# Fitting a two-helix minibinder to a GRAM domain-containing protein

A surface made largely of loops poses an awkward chemical problem: greasy side chains lie among charges and exposed backbone, and a binder has to cover the former without stranding the latter. Here that surface belonged to a GRAM domain-containing protein from Ustilaginaceae. Every structure and binding effect described below was predicted by computation, not measured.

Target sequence: MALNWVMLDHEGRSPLPLPEEQVLCRVAKTSLQLEYDPQGLTYKAEGDALISSHRFVFIRQPQAAPRNSLLNSLSVPIDHFHSHKYVIPIFTAAYLQADVYSVAQGGLPERQTGDEAYPVGKLKLWFMEAGGIAFRDAVDKAKKLWQERQEAEQGRDALPAYEPPSEP

Starting binder, 68 residues: NSEEAEEAFYQLWDQLRKEQAELMQERHDRIARGELSPEERERYEEEIQEYDDSMQRAQREFLRELEQ

The predicted pose of the binder on its target:
């Protein structure tokens, strides 16, 4: 996961694609919040949300508008985008929430020496006009595609013999 | 030519991105310790935005080079 790492096309509207990346859904007029509660950090922006076979991407729009936070773009690999849930509150816009994991040198809080857990970012994405259900369904599809790629890699790399995960 | 321009761009992009990430981490650590004044926070934000502007400028120049 990386803050402000997204390389944009010359119009500043779309991310440059990764190899074999398939865009599944894009929704304009969204509002994003990313919080790291123990550190007291909050990032907010308005713009476009995109989900692909490989990542969640948020791009602040319009790029020409004055910034009100340090977030210009956010890129989260599908395997770092966890526990997503679509929420329909009584009094506000519907939103997608998720846990996102930061790692070293991504511009977000990192695990401190002596800490047992990686910092978890609490992401919320409000859909200010429409497209929230379609976006949630696309996230579900992205997760499924990622899982299929992992299973295919295991089938190619795995020998017939059983190997238990993670046991020394 | 285009291969040399691409390599130069990715080197510059990666350097700017790493420097920005280090600055963000320094800011995060100081906020967590309660050691950041409003004036210091503004300076961090300005410097971080200057990195963004430099990265975007570098990318626009690279894309223009490819069109030639």
């Amino acid at each position: 996961m990386a803050l402000n790492w997204v390389m944009l096309d010359h119009e500043g509207r779309s991310p440059l694609p990764l190899p074999e990346e398939q865009v599944l859904c894009r929704v304009a007029k969204t509002s994003l919040q990313l919080e790291y509660d123990p550190q007291g950090l909050t990032y907010k922006a308005e713009g476009d949300a995109l989900i692909s076979s490989h990542r969640f991407v948020f791009i602040r729009q319009p790029q020409a508008a004055p910034r009100n936070s340090l977030l210009n773009s956010l890129s989260v690999p599908i395997d770092h985008f966890h526990s997503h849930k679509y929420v329909i509150p009584i009094f506000t816009a519907a939103y997608l929430q998720a846990d996102v994991y930061s790692v070293a040198q991504g511009g977000l809080p990192e695990r401190q020496t002596g800490d047992e857990a990686y910092p978890v970012g609490k992401l919320k994405l409000w859909f200010m006009e429409a497209g929230g259900i379609a976006f949630r369904d696309a996230v579900d599809k992205a997760k499924k595609l990622w899982q299929e790629r992992q299973e295919a890699e295991q089938g190619r790399d795995a020998l017939p013999a059983y190997e238990p995960p993670s046991e020394p | 030519n285009s291969e040399e321009a691409e390599e130069a761009f990715y080197q510059l992009w990666d350097q700017l991105r790493k420097e920005q990430a280090e600055l963000m981490q320094e800011r995060h650590d100081r906020i967590a310790r309660g050691e950041l004044s409003p004036e210091e926070r503004e300076r961090y934000e300005e410097e971080i935005q200057e990195y963004d502007d430099s990265m975007q400028r570098a990318q626009r120049e690279f894309l223009r080079e490819l069109e030639q």

Each step put several mutations into the template, meaning the best design so far. Residues belong to the binder unless labelled as the target's.

## The binder's two helices

Step 1 introduced R17S/A21K/L63V. The starting binder had no reliable placement on the target, so the old residues had no assignable partners. Computed against that template, the change was negative for binding. The variant could not be placed either, leaving no structural explanation.

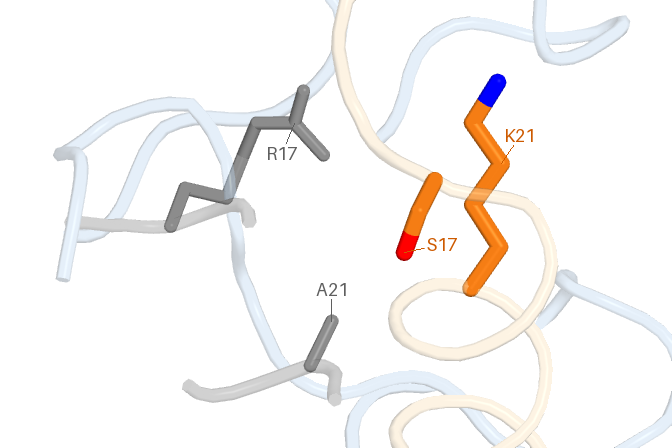
R17S and A21K, old binder overlaid on the new pose, with old side chains gray and new ones orange; target residues, blue in these close-ups, are too distant to appear. Here and below, any dashes link polar atoms that lie close in one sampled model; the text follows the consensus of the predictions, so the two can differ.

Step 2 tried M24K/D29N/M55E/Q56R, again at positions without known partners. Basically, it pushed predicted binding downward. Trading methionines for charges may have removed useful hydrophobic surface, but there was no dependable model to check.

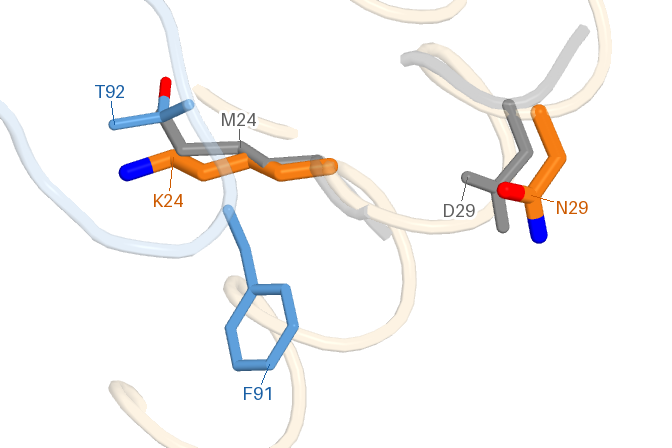
M24K and D29N, old binder overlaid on the new pose, with target F91 and T92.

Step 3 made F9Y/Q25L/H28I/Q49N in the same unplaced template. When these were introduced, predicted binding was weakened. The docking remained uncertain, and so did the cause.

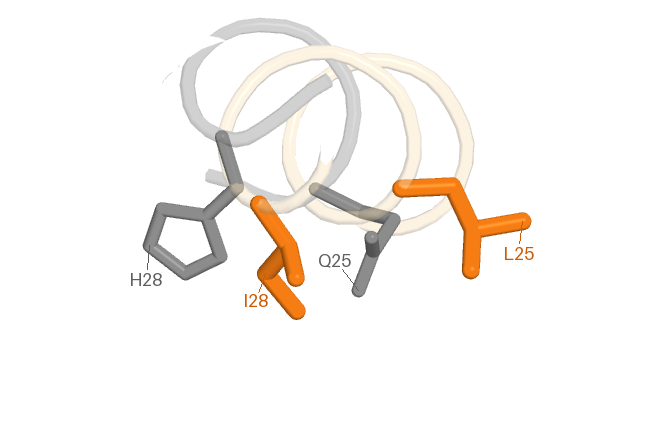
H28I and Q25L, old binder overlaid on the new pose, with no target residue near enough to draw.

Step 4 brought E6K/E7R/I48V/D52N, likewise without contacts to go on. The substitutions enhanced predicted affinity, and this became the template. A credible complex emerged, with V48 against target L70 and N52 against target N4 and N72. K6 and R7 found no consistent partner. Shedding negative charge may have helped, but no mutation could be credited individually.

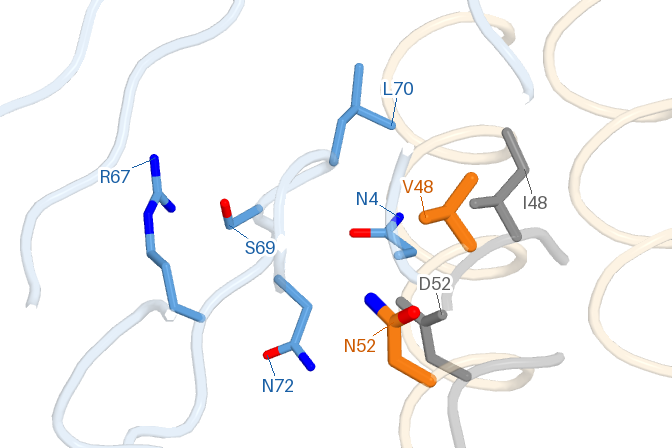
D52N and I48V with target N4, R67, S69, L70 and N72.

## Along the face from target M7 to L70

Step 5 was F9V/E45I/E46L/Q56M. F9 had rested on target M7 and E45 on target L70, while Q56 hydrogen-bonded to target Q63 and E46 had no regular partner. The computed result was strongly negative for binding, and the binder lost its defined placement. Shrinking the aromatic ring or removing the hydrogen bond could each have contributed.

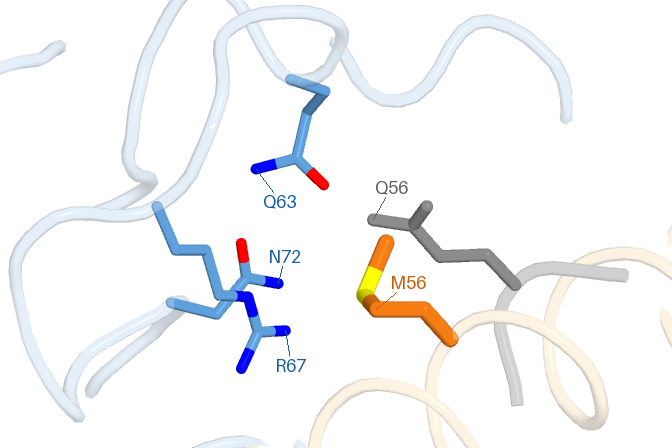
Q56M with target Q63, R67 and N72.

Step 6 tested H28V/Q49N/R64E. H28 had nestled against target L41, L108 and P109 and hydrogen-bonded to target Y43. Q49 only grazed target R60, R67 and S69, and R64 made no lasting contact. The set pushed predicted binding downward, with no trustworthy complex. One plausible reason was that valine cannot supply histidine's hydrogen bond.

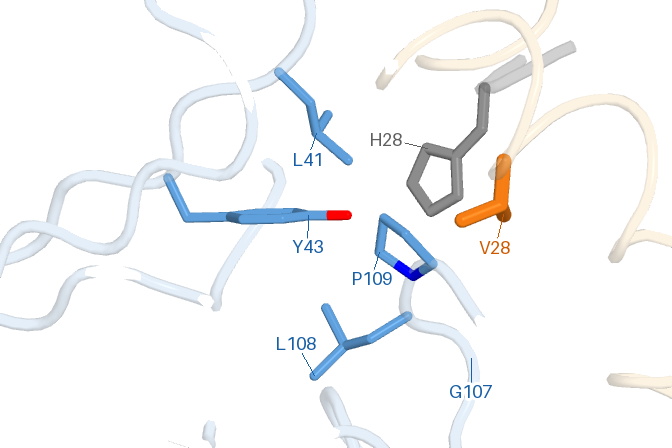
H28V with target L41, Y43, G107, L108 and P109.

Step 7 combined R17L/Q20F/Q25I/R60K. R17 had lain against target W5, and Q20 hydrogen-bonded to target N4. Q25 brushed target L108 and Q112, and R60 brushed target H10. With these introduced, modelled binding was weakened and the pose became uncertain. Phenylalanine could not replace the bond to target N4, and leucine may have suited the tryptophan less well than arginine's flat, charged tip.

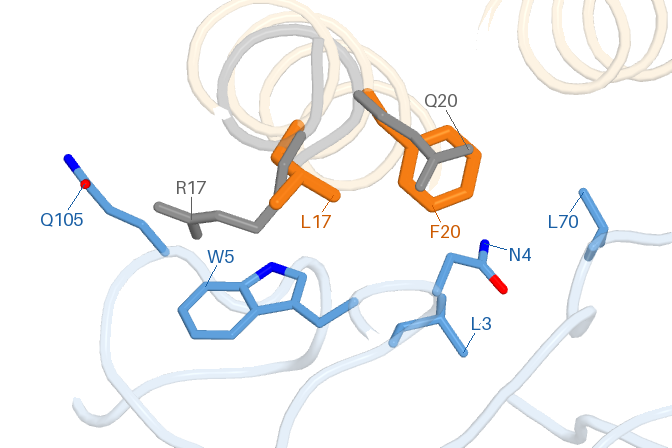
Q20F and R17L with target L3, N4, W5, L70 and Q105.

## The patch around target Y43

Step 8 made Q20L/H28T/Q49V, changing the hydrogen-bond partners of target N4 and Y43 and the glancing contact near target R67. The substitutions reduced predicted affinity and left no convincing placement. Leucine has no polar group to offer, and threonine's hydroxyl may have sat too close to the helix to reach the tyrosine.

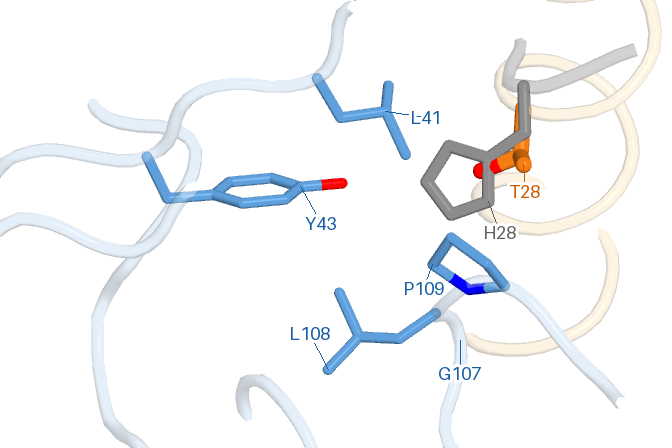
H28T with target L41, Y43, G107, L108 and P109.

Step 9 introduced R27Y/H28N/E45Q/N52D. R27 and E45 had flanked target L70, H28 occupied the target Y43 patch, and N52 met target N4 and N72. Computed against the template, this was flat for binding and was not carried forward.

N28 kept target L41 and the hydrogen bond to target Y43, and traded the contacts with target L108 and P109 for a bond to the target's G107 backbone. Y27 and Q45 stayed on target L70, and D52 formed a salt bridge with target R67. Meanwhile M24 slipped off target Y43 and L70, so gains and losses may have cancelled. Asparagine's tolerance at 28 suggested that a suitably placed polar group mattered more than the ring.

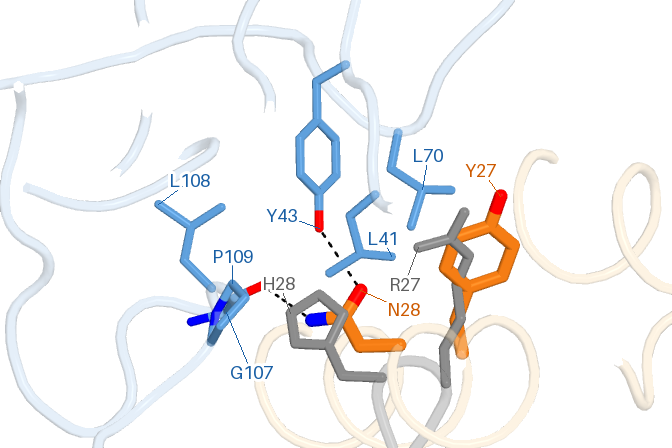
H28N and R27Y with target L41, Y43, L70, G107, L108 and P109.

## The target's N-terminal loop and its neighbours

Step 10 tried Y44R/Q59E/R60P. Y44 and R60 had only skimmed target L70 and H10, respectively, while Q59 lay against target M7 and L8 and bonded to the latter's backbone. The trio pushed predicted binding sharply downward, and no reliable pose remained. Proline probably disrupted helix 2, and glutamate may have been unwelcome near target D9.

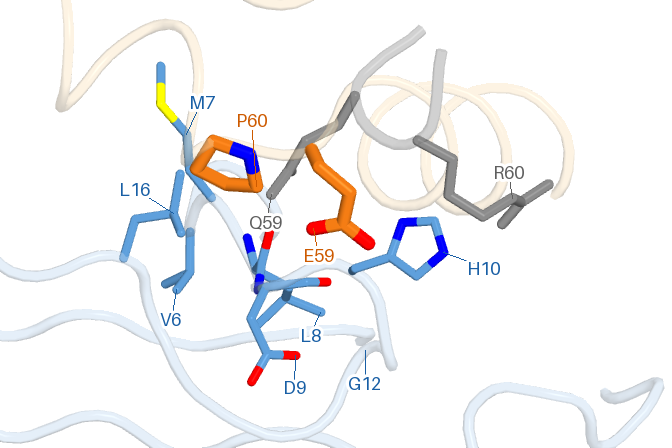
Q59E and R60P, overlaid on the earlier pose, with target V6, M7, L8, D9, H10, G12 and L16.

Step 11 was Y10V/A21Q/D29T. Y10 had covered target M7, whereas A21 was marginally in contact with target Q105 and G107, and D29 with target Q112. When these were introduced, predicted binding was weakened and the docking became doubtful. Methionine packs well against aromatic rings, so losing the tyrosine was a reasonable suspect, as was crowding at 21.

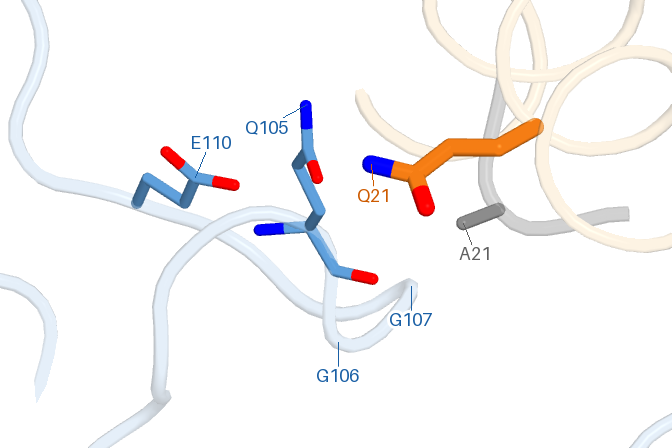
A21Q, overlaid on the earlier pose, with target Q105, G106, G107 and E110.

Step 12 made F9Y/R60M/L63D. F9 had sat on target M7, R60 at the fringe of target H10, and L63 against target D9 and H10. The substitutions reduced predicted affinity, without a dependable complex. Placing an aspartate beside target D9 may have introduced repulsion.

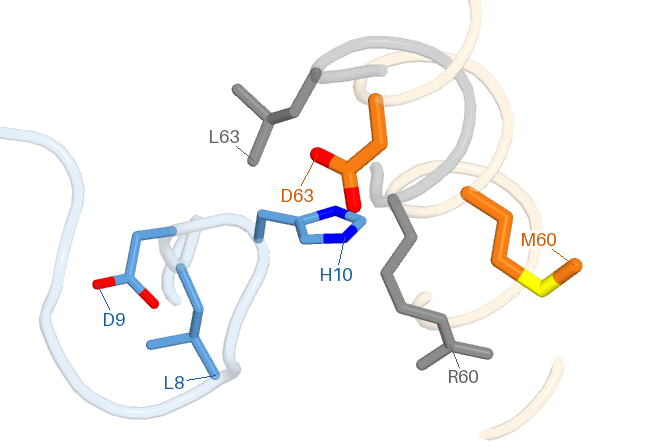
L63D and R60M with target L8, D9 and H10.

## The target loop from R67 to L70

Step 13 combined I31V/E45I/Q49N. I31 had touched target L41 and E45 target L70, while Q49 hovered near target R60, R67 and S69. The computed outcome was positive for binding, and the variant became the template.

V31 retained target L41, I45 spread across target N68, S69 and L70, and N49 lay against target R67 and hydrogen-bonded to its backbone. A hydrophobic side chain beside the leucine and a shorter amide plausibly fitted this loop more closely. E45I and Q49N had both appeared in losing sets, a reminder that a group's result is no verdict on each member.

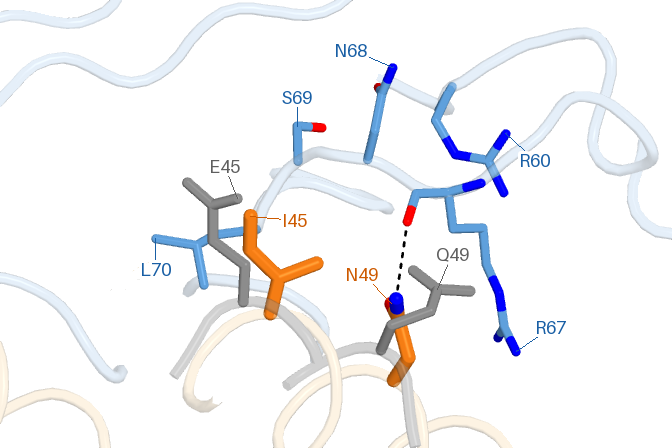
E45I and Q49N with target R60, R67, N68, S69 and L70.

Step 14 tested R17A/K18Q/I45P/N52G. R17 had contacted target W5 and the target's Q105 backbone, K18 target Q105, I45 target N68 through L70, and N52 target N4. Basically, this pushed predicted binding far downward, and the placement dissolved. Proline and glycine both tend to destabilize helices, and alanine probably left the tryptophan less covered.

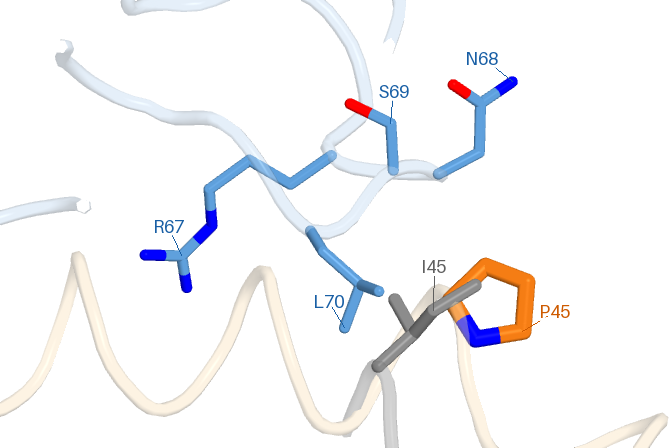
I45P, overlaid on the earlier pose, with target R67, N68, S69 and L70.

## Target L70 and the N-terminal segment

Step 15 introduced D14N/R27Y/Q59T. D14 had no stable partner, R27 leaned on target L70, and Q59 bonded to the target's L8 backbone. With these in place, predicted binding was greatly improved, giving a new template.

Y27 remained on target L70, N14 stayed uninvolved, and T59 only brushed target L8 and L16. Elsewhere, W13 gained target W5, Q56 bonded to the target's D9 backbone, and N49 switched its hydrogen bond to the target's S69 backbone. The smaller residue at 59 may have let the helices settle differently. Tyrosine suits a leucine neighbour, but R27Y had also been in the flat step 9, and the contacts did not single out a cause.

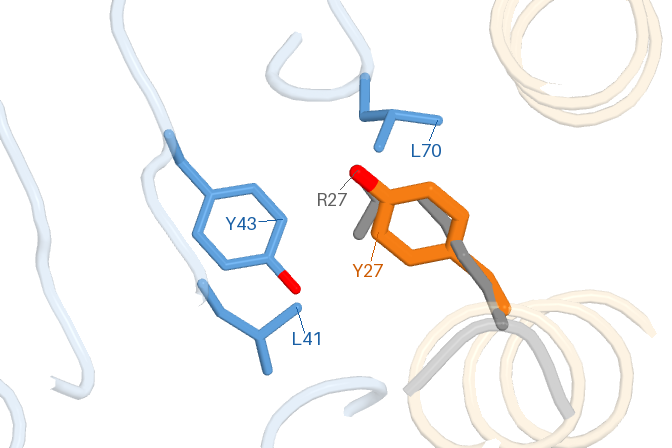
R27Y with target L41, Y43 and L70.

Step 16 made F9M/Q20K/R60K. F9 had rested on target M7, while Q20 hydrogen-bonded to target N4 and R60 to the target's H10 backbone. The substitutions greatly reduced predicted affinity and were not kept. M9 had no persistent contact, K20 bonded to the target's N4 backbone, K60 merely grazed target H10, and N49 lost its bond to target S69. Flexible side chains apparently substituted poorly for the ring, amide and guanidinium, though their effects could not be separated.

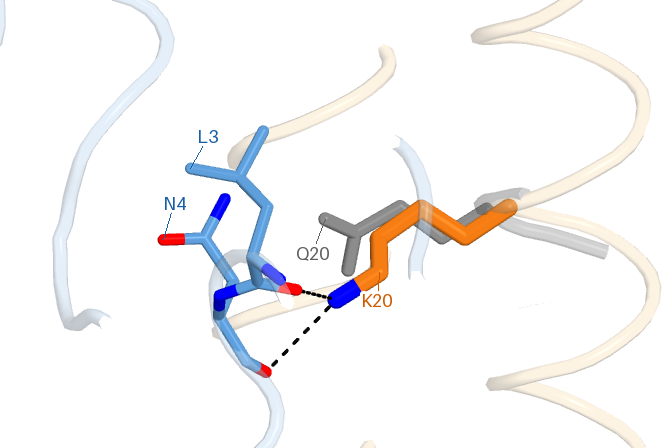
Q20K with target L3 and N4.

## The whole interface

The best design came from step 15 and carried E6K/E7R/D14N/R27Y/I31V/E45I/I48V/Q49N/D52N/Q59T. Its interface was confidently modelled, and its predicted binding far exceeded the start's.

Final binder: NSEEAKRAFYQLWNQLRKEQAELMQEYHDRVARGELSPEERERYIEEVNEYNDSMQRATREFLRELEQ

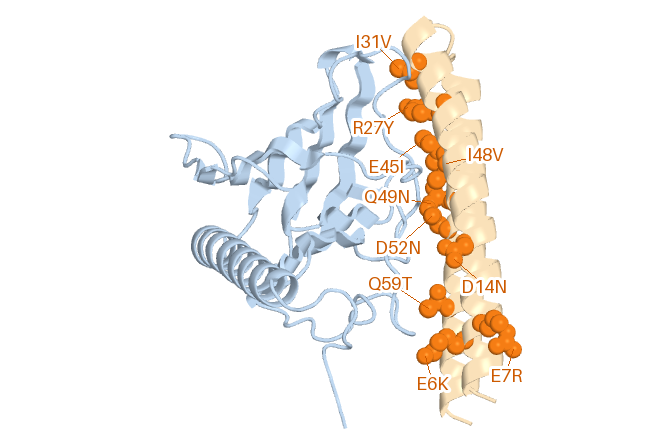
The final complex, target pale blue and binder pale orange, with side chains that differ from the start as orange spheres.

On helix 1, the predictions favored aromatic F9, Y10 and W13 around target M7, with W13 and R17 against target W5 and the Q20 amide bonded to target N4. M24 spanned target L3, Y43, L70 and G107, while Y27 and V31 supplied nonpolar surface for target L70 and L41, respectively. Position 28 appeared to need a polar group able to reach target Y43, whether histidine or asparagine.

On helix 2, they favored hydrophobic I45 and V48 at target L70, N52 beside target N4, and D53 paired with target R67. N49, Q56 and R60 provided hydrogen bonds to the target's backbone at S69, D9 and H10, respectively, and L63 lay against target D9 and L16.

Since mutations always came in groups, the cautions were inferences too. The predictions disfavored losing the rings at 9 and 10, putting hydrophobic residues at 20 or 28, placing acids near target D9, and introducing proline or glycine into helix 2.